# Designing a minibinder for a DUF4019 protein

The surface this binder covers has three parts: a hydrophobic helix at the target's N-terminus, a loop leading into the next helix, and the edge of a β-strand. The target is a DUF4019 domain-containing protein from the Erythrobacter/Porphyrobacter group, and the binder is an 86-residue protein of helices and strands.

Target sequence: MNFRILFALAGAFALAACNPVEQFGIAEERIDTFHARYNEGDAGALYAMTGETFREVTDPEDMGSLVAMFTARLGRIESSERSGFNTSFNNGLNVTTVTMDTQFEQGAGTETYIFHGTGEDMELVGWQVNSPRLMLSPEEMRMLSENEGTASPELPERRVIPERSAD

Starting binder: SKEAIKREIRADFEAYAQDIVDEANEVTDAYEARLEEDEDGNLVLNLYQMPPEPSLSEEQSARMVELIQQFQAGQALSQALIAAVN

The two are predicted to dock like this:
């Protein structure tokens, strides 16, 4: 069976799509705004930039706690440079991931931003911050266990594309 | 068998998609296109851009959009054909 002809015909019918190459520009502009709001200390404004998928696993109080912890351990963002960009095209979902090398007042970190969708439908679904400054000491681990308020040094990750079925 | 037919459909889509990836990589050096698998084994088109910032002509941008549209259409057809086998 030669399915190649069917795929060529399907490709010829591909008439409507957003410009996927613009994904980086949109994502970068949103990250710049996100960094500015982070430096203003406005966790509510940061939360307002998140999409529904992000909000399913992170409520406003969780966001406020994470931002406060990041600010306490890392400080404000002094500079940030893109270290990587990937956009994935999988039927039914476009995933754009941007990796940033970010200099905070207290030390360097790496950020990962994950977006779903294209164009105006792009939504922020993940934000991860990795830095040695976020590792807990044994004493801090003991204190958190006593208070039962274990804080993650990172936001929950959204590494998978939402559910896809193939039979 | 149903599994043999599904494997044939996936192989033909992979070959079609690889031709798209090869052309995408000829369009520009600003991106590297790769055909990769997600955790479920589905083929995905990944565009990797590394610093410095990409610079595409209007013609290059239009062609890249066309190639991505062709990939998306082929993937949708592949999934529909696999579903029909069940």

Every structure and every reported effect here rests on computer prediction, not measurement. Each design is made from the best one so far, the incumbent, and compared with it.

## 1. F71L

Q: What is the expected effect on binding of F71L, in the binder's second helix?

A: It is expected to diminish binding. The binder's Phe71 rests against the target's Phe89, and with leucine there the binder cannot be placed with confidence. Leucine is hydrophobic too, but probably cannot replace a broad ring. The starting design remains the incumbent.

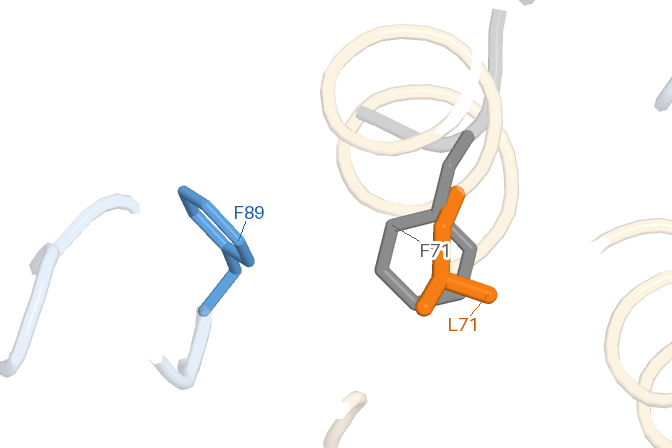
F71L beside the target's Phe89, with the old side chain in gray, the new one in orange and the target in blue. The close-ups each come from a single predicted structure, whose polar contacts are dashed; some don't hold up in repeat predictions, and the text doesn't count them.

## 2. Y48F

Q: Any binding benefit from Y48F, in the binder's second strand?

A: No predicted benefit, and no harm. Either ring lies against the target's Asn86, so the hydroxyl seems dispensable. A hydrogen bond from the binder's Asn46 to the target's Ser88 disappears at no evident cost. Tyr48 stays.

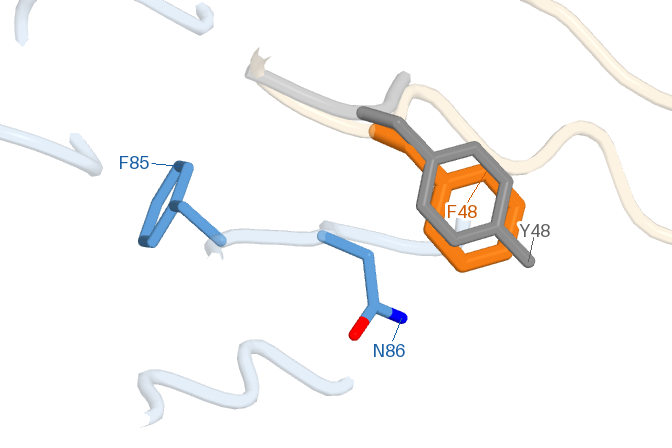
Y48F with the target's Phe85 and Asn86.

## 3. L45G

Q: Where does L45G, also in the second strand, stand relative to the incumbent?

A: Behind it in predicted binding. The binder's Leu45 holds the target's Phe89 through both a backbone hydrogen bond and side-chain packing, while the glycine design finds no reliable binding position. Glycine removes the side chain and loosens strands, and either could be responsible. Leu45 stays.

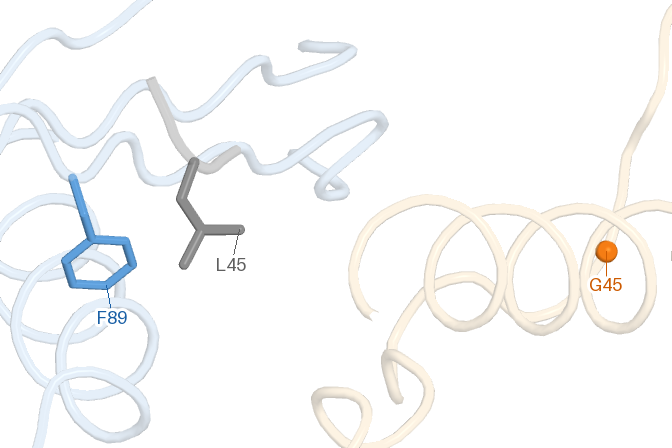
L45G laid onto the incumbent's pose, with the target's Phe89.

## 4. E8Q

Q: Does E8Q, in the binder's first helix, undermine what the incumbent does well?

A: No, it is predicted to keep pace. The binder's Glu8 touches the target's Met1 and Phe3 and hydrogen-bonds to the Met1 backbone. Glutamine keeps only the Phe3 contact, suggesting that the charge and the hold on Met1 matter little. The incumbent stands.

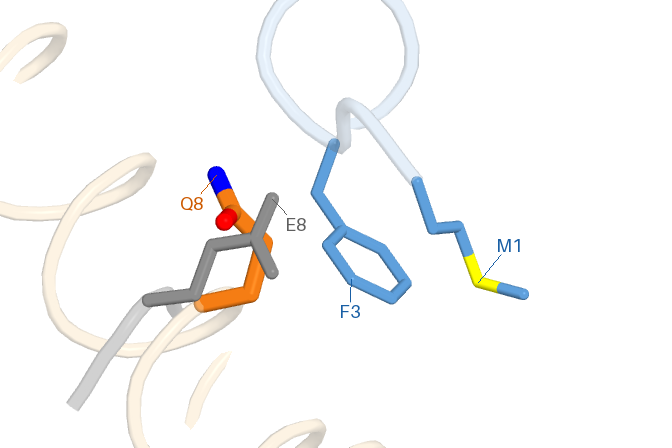
E8Q with the target's Met1 and Phe3.

## 5. K6F

Q: What should we expect K6F, in the same helix, to do to binding?

A: It is expected to have essentially no effect. Neither lysine nor phenylalanine makes lasting contact with the target here, so the added ring apparently has nothing to grip. Lys6 stays.

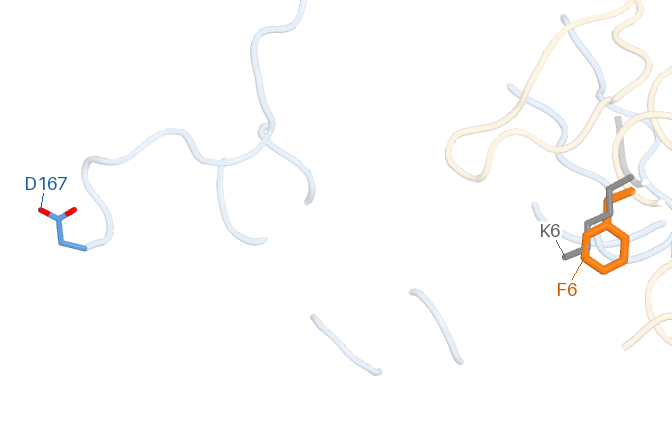
K6F with the target's Asp167.

## 6. L47Q

Q: Does binding gain anything from L47Q, in the binder's second strand?

A: Nothing; it is a predicted liability. The binder's Leu47 pairs its backbone with the target's Thr87 and nestles against that residue and Phe89. With glutamine, the binding position becomes uncertain, plausibly because a polar amide is costly to bury there. Leu47 stays.

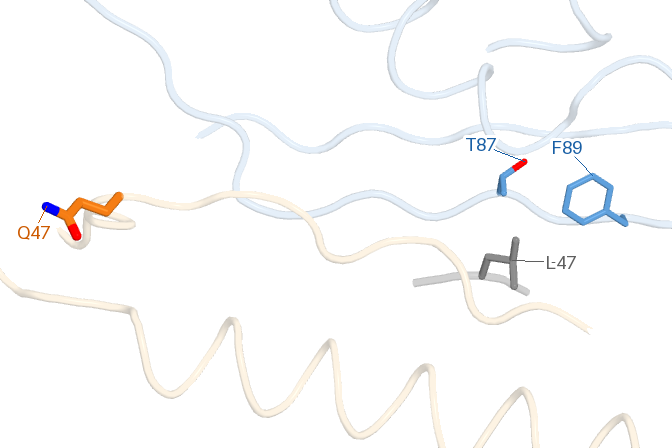
L47Q laid onto the incumbent's pose, with the target's Thr87 and Phe89.

## 7. I68W

Q: How does I68W, in the binder's second helix, compare with the incumbent?

A: It falls behind in predicted binding. The binder's Ile68 fits against the target's Pro20 and Phe89, whereas tryptophan yields no dependable complex. Its double ring may be too bulky for the space. Ile68 stays.

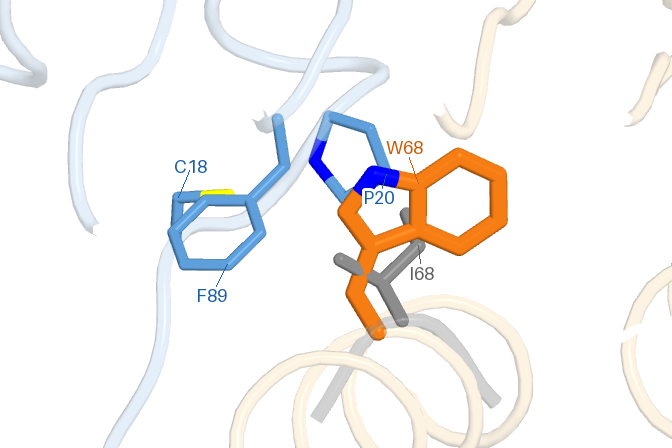
I68W with the target's Cys18, Pro20 and Phe89.

## 8. Y31I

Q: Does Y31I, in the binder's first strand, undermine the incumbent's hold?

A: Yes, the prediction is that it does. The binder's Tyr31 only grazes the target's Val21, yet with isoleucine the binder has no convincing placement. So faint a contact does not explain the loss. Tyr31 stays.

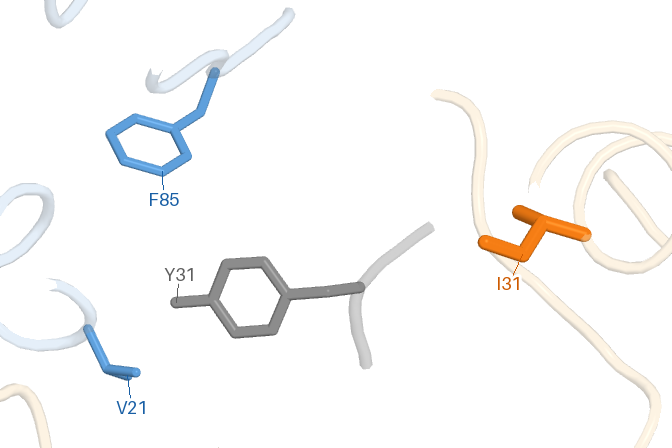
Y31I laid onto the incumbent's pose, with the target's Val21 and Phe85.

## 9. Y31V

Q: And what is the expected effect of Y31V, at the same position?

A: Binding is expected to stay about the same. Valine gives up tyrosine's light touch on the target's Val21, while the backbone of the binder's Leu47 gains a hydrogen bond to the target's Asn86. Why valine is tolerated when the similar isoleucine is not remains unclear. The incumbent is unchanged.

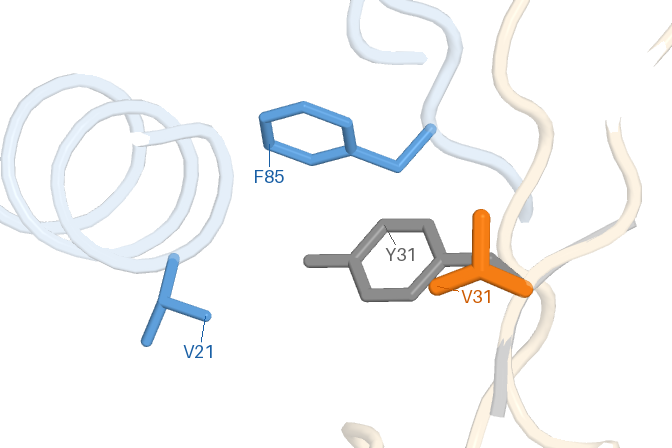
Y31V with the target's Val21 and Phe85.

## 10. Q49L

Q: Any binding benefit from Q49L, in the binder's second strand?

A: Yes, a predicted benefit. The binder's Gln49 hydrogen-bonds to the target's Arg82 and meets its Phe85 through packing and backbone pairing. Leucine gives up the Arg82 bond, keeps both links to Phe85 and also reaches the target's Phe24. A nonpolar side chain probably suits these aromatic neighbors better than an amide.

Elsewhere, the binder's Tyr31 gains a hydrogen bond to the target's Pro20 backbone, and the binder's Pro54 meets the target's Val21. The bond from the binder's Asn46 to the target's Ser88 is lost. Q49L is carried forward.

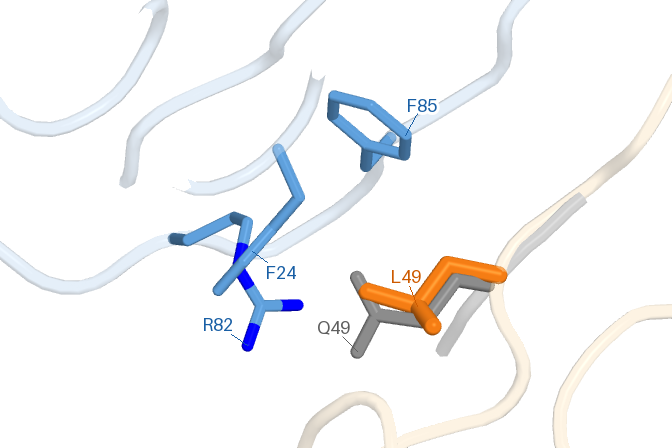
Q49L with the target's Phe24, Arg82 and Phe85.

## 11. F71M

Q: Where does F71M, in the second helix, stand against this new incumbent?

A: Behind it in modelled binding. Methionine only brushes the target's Phe89, where phenylalanine sits snugly. The binder's Gln75 trades its hydrogen bond with the target's Asn90 for one to the Phe89 backbone, and the binder's Leu47 and Pro54 lose their packing against the target's Thr87 and Val21, respectively. With leucine and methionine both falling short, the ring itself seems to matter. Phe71 stays.

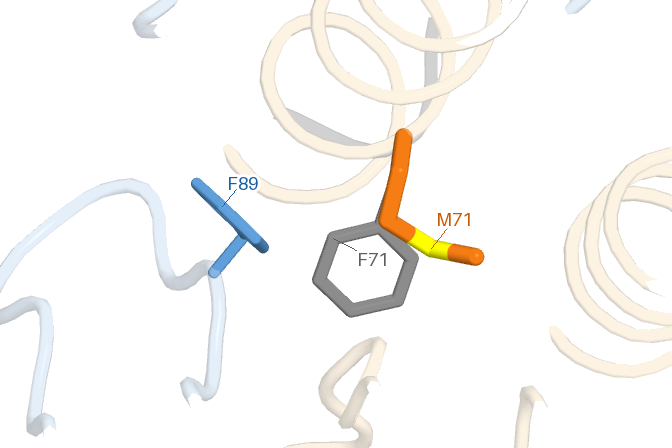
F71M with the target's Phe89.

## 12. P52D

Q: Does P52D, in the loop after the binder's second strand, undermine what the incumbent does well?

A: No, it is predicted to build on it. The backbone of the binder's Pro52 hydrogen-bonds to the target's Arg82, while aspartate makes no persistent contact. The binder's Asn46 gains a hydrogen bond to the target's Asn86, and the binder's Leu81 reaches the target's Phe7. Meanwhile, the binder's Pro54 and Leu56 leave the target's Val21.

Replacing a rigid proline may let the loop settle differently, but no direct contact explains the gain. P52D joins Q49L in the incumbent.

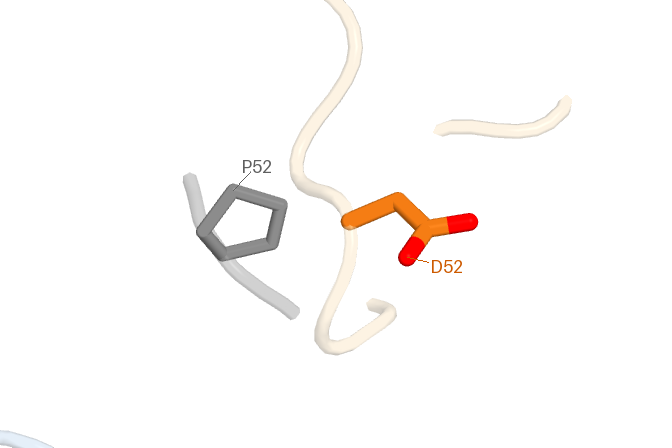
P52D, with no target residue close enough to be drawn.

## 13. I9L

Q: What is I9L, in the binder's first helix, expected to do to binding?

A: No appreciable effect is expected. Both isomers lie against the target's Phe3, which seems to accept either shape. The binder's Leu81 loses touch with the target's Phe3 and Phe7 without apparent penalty. Ile9 stays.

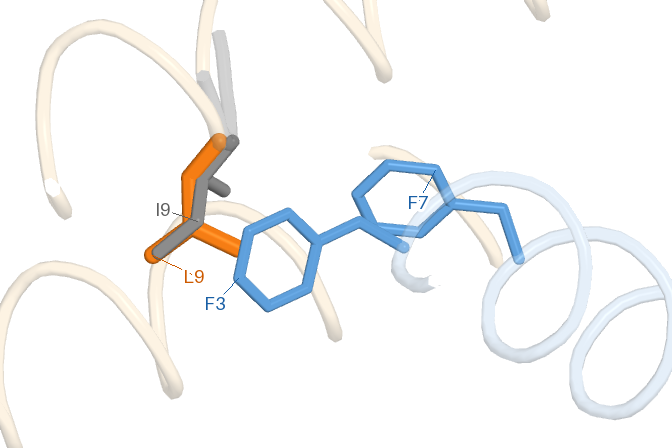
I9L with the target's Phe3 and Phe7.

## 14. Y31F

Q: Does binding gain anything from Y31F, in the first strand?

A: Yes, and the predicted benefit is large. In the incumbent, Tyr31 now lies against the target's Pro20 and Phe85. Phenylalanine keeps both contacts, and the binder's Leu56 returns to the target's Val21.

Only a hydroxyl is removed, so this nonpolar patch probably prefers a ring with no polar group to bury. Isoleucine and valine lack the ring and bring no gain, although those designs precede Q49L and P52D. Y31F is carried forward.

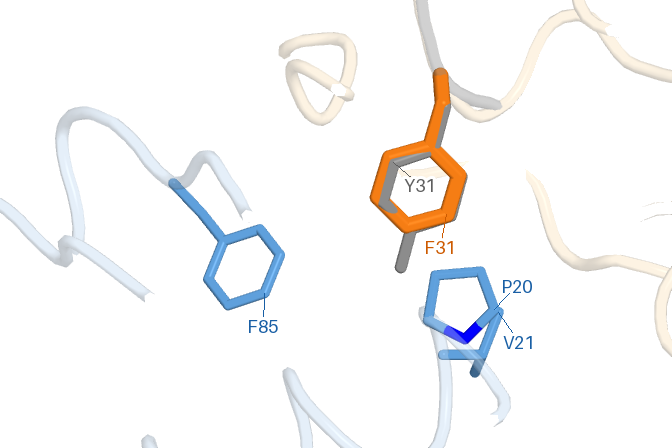
Y31F with the target's Pro20, Val21 and Phe85.

## 15. P51V

Q: Where does P51V, in the loop after the second strand, stand relative to the incumbent?

A: Ahead of it in predicted binding. The binder's Pro51 has no lasting partner on the target, and valine just reaches the target's Arg82. Along the binder's loop, the Asp52 backbone gains a hydrogen bond to Arg82, and Pro54 settles against the target's Phe24.

In exchange, the binder's Glu53 loses its packing and salt bridge with Arg82 and approaches the target's like-charged Glu28, while the binder's Ile68 leaves the target's Pro20. A more pliable loop may fit better overall, but these mixed changes leave the cause open. P51V is kept.

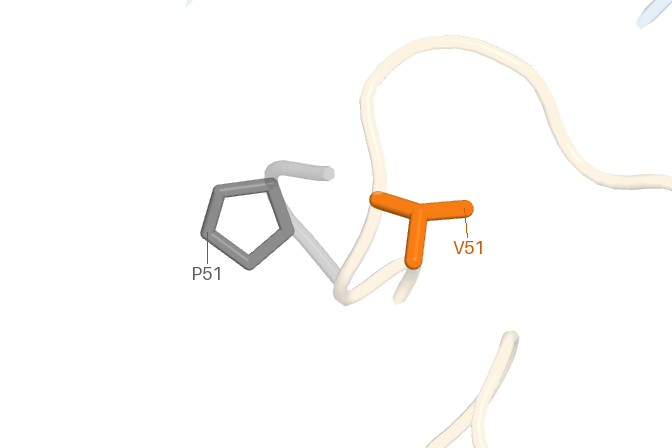
P51V, with no target residue close enough to be drawn.

## What this target wants from a binder

The best design overall is Y31F+Q49L+P51V+P52D, predicted to bind far better than the start, with a confidently modelled interface.

Final binder: SKEAIKREIRADFEAYAQDIVDEANEVTDAFEARLEEDEDGNLVLNLYLMVDEPSLSEEQSARMVELIQQFQAGQALSQALIAAVN

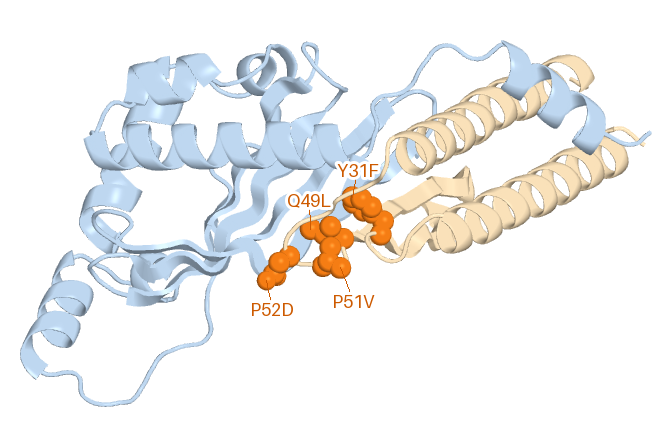
The whole final complex, with the target in pale blue, the binder in pale orange and the side chains that differ from the start as orange spheres.

The predictions favor a binder strand whose Leu45, Leu47 and Leu49 pair with the target's Phe89, Thr87 and Phe85 and cover them with hydrophobic side chains. Around the target's Phe89, they favor an aromatic ring at binder position 71 and the moderate bulk of isoleucine at 68. Against the target's Pro20, Val21, Phe24 and Phe85, they favor the binder's nonpolar Phe31 and Leu49, with valine and aspartate replacing the prolines at loop positions 51 and 52.

The binder's Ile9, Phe13, Tyr16, Leu77 and Leu81 cover the target's N-terminal helix around Phe3 and Phe7. Of these, only position 9 is tested, and it accepts leucine too.

The predictions argue against glycine at binder position 45, a polar amide at 47, tryptophan at 68, leucine or methionine at 71 and, at least in the starting design, isoleucine at 31. They reward hydrophobic side chains that fit the target's surface, and show no gain from a ring at position 6, which makes no lasting contact with it.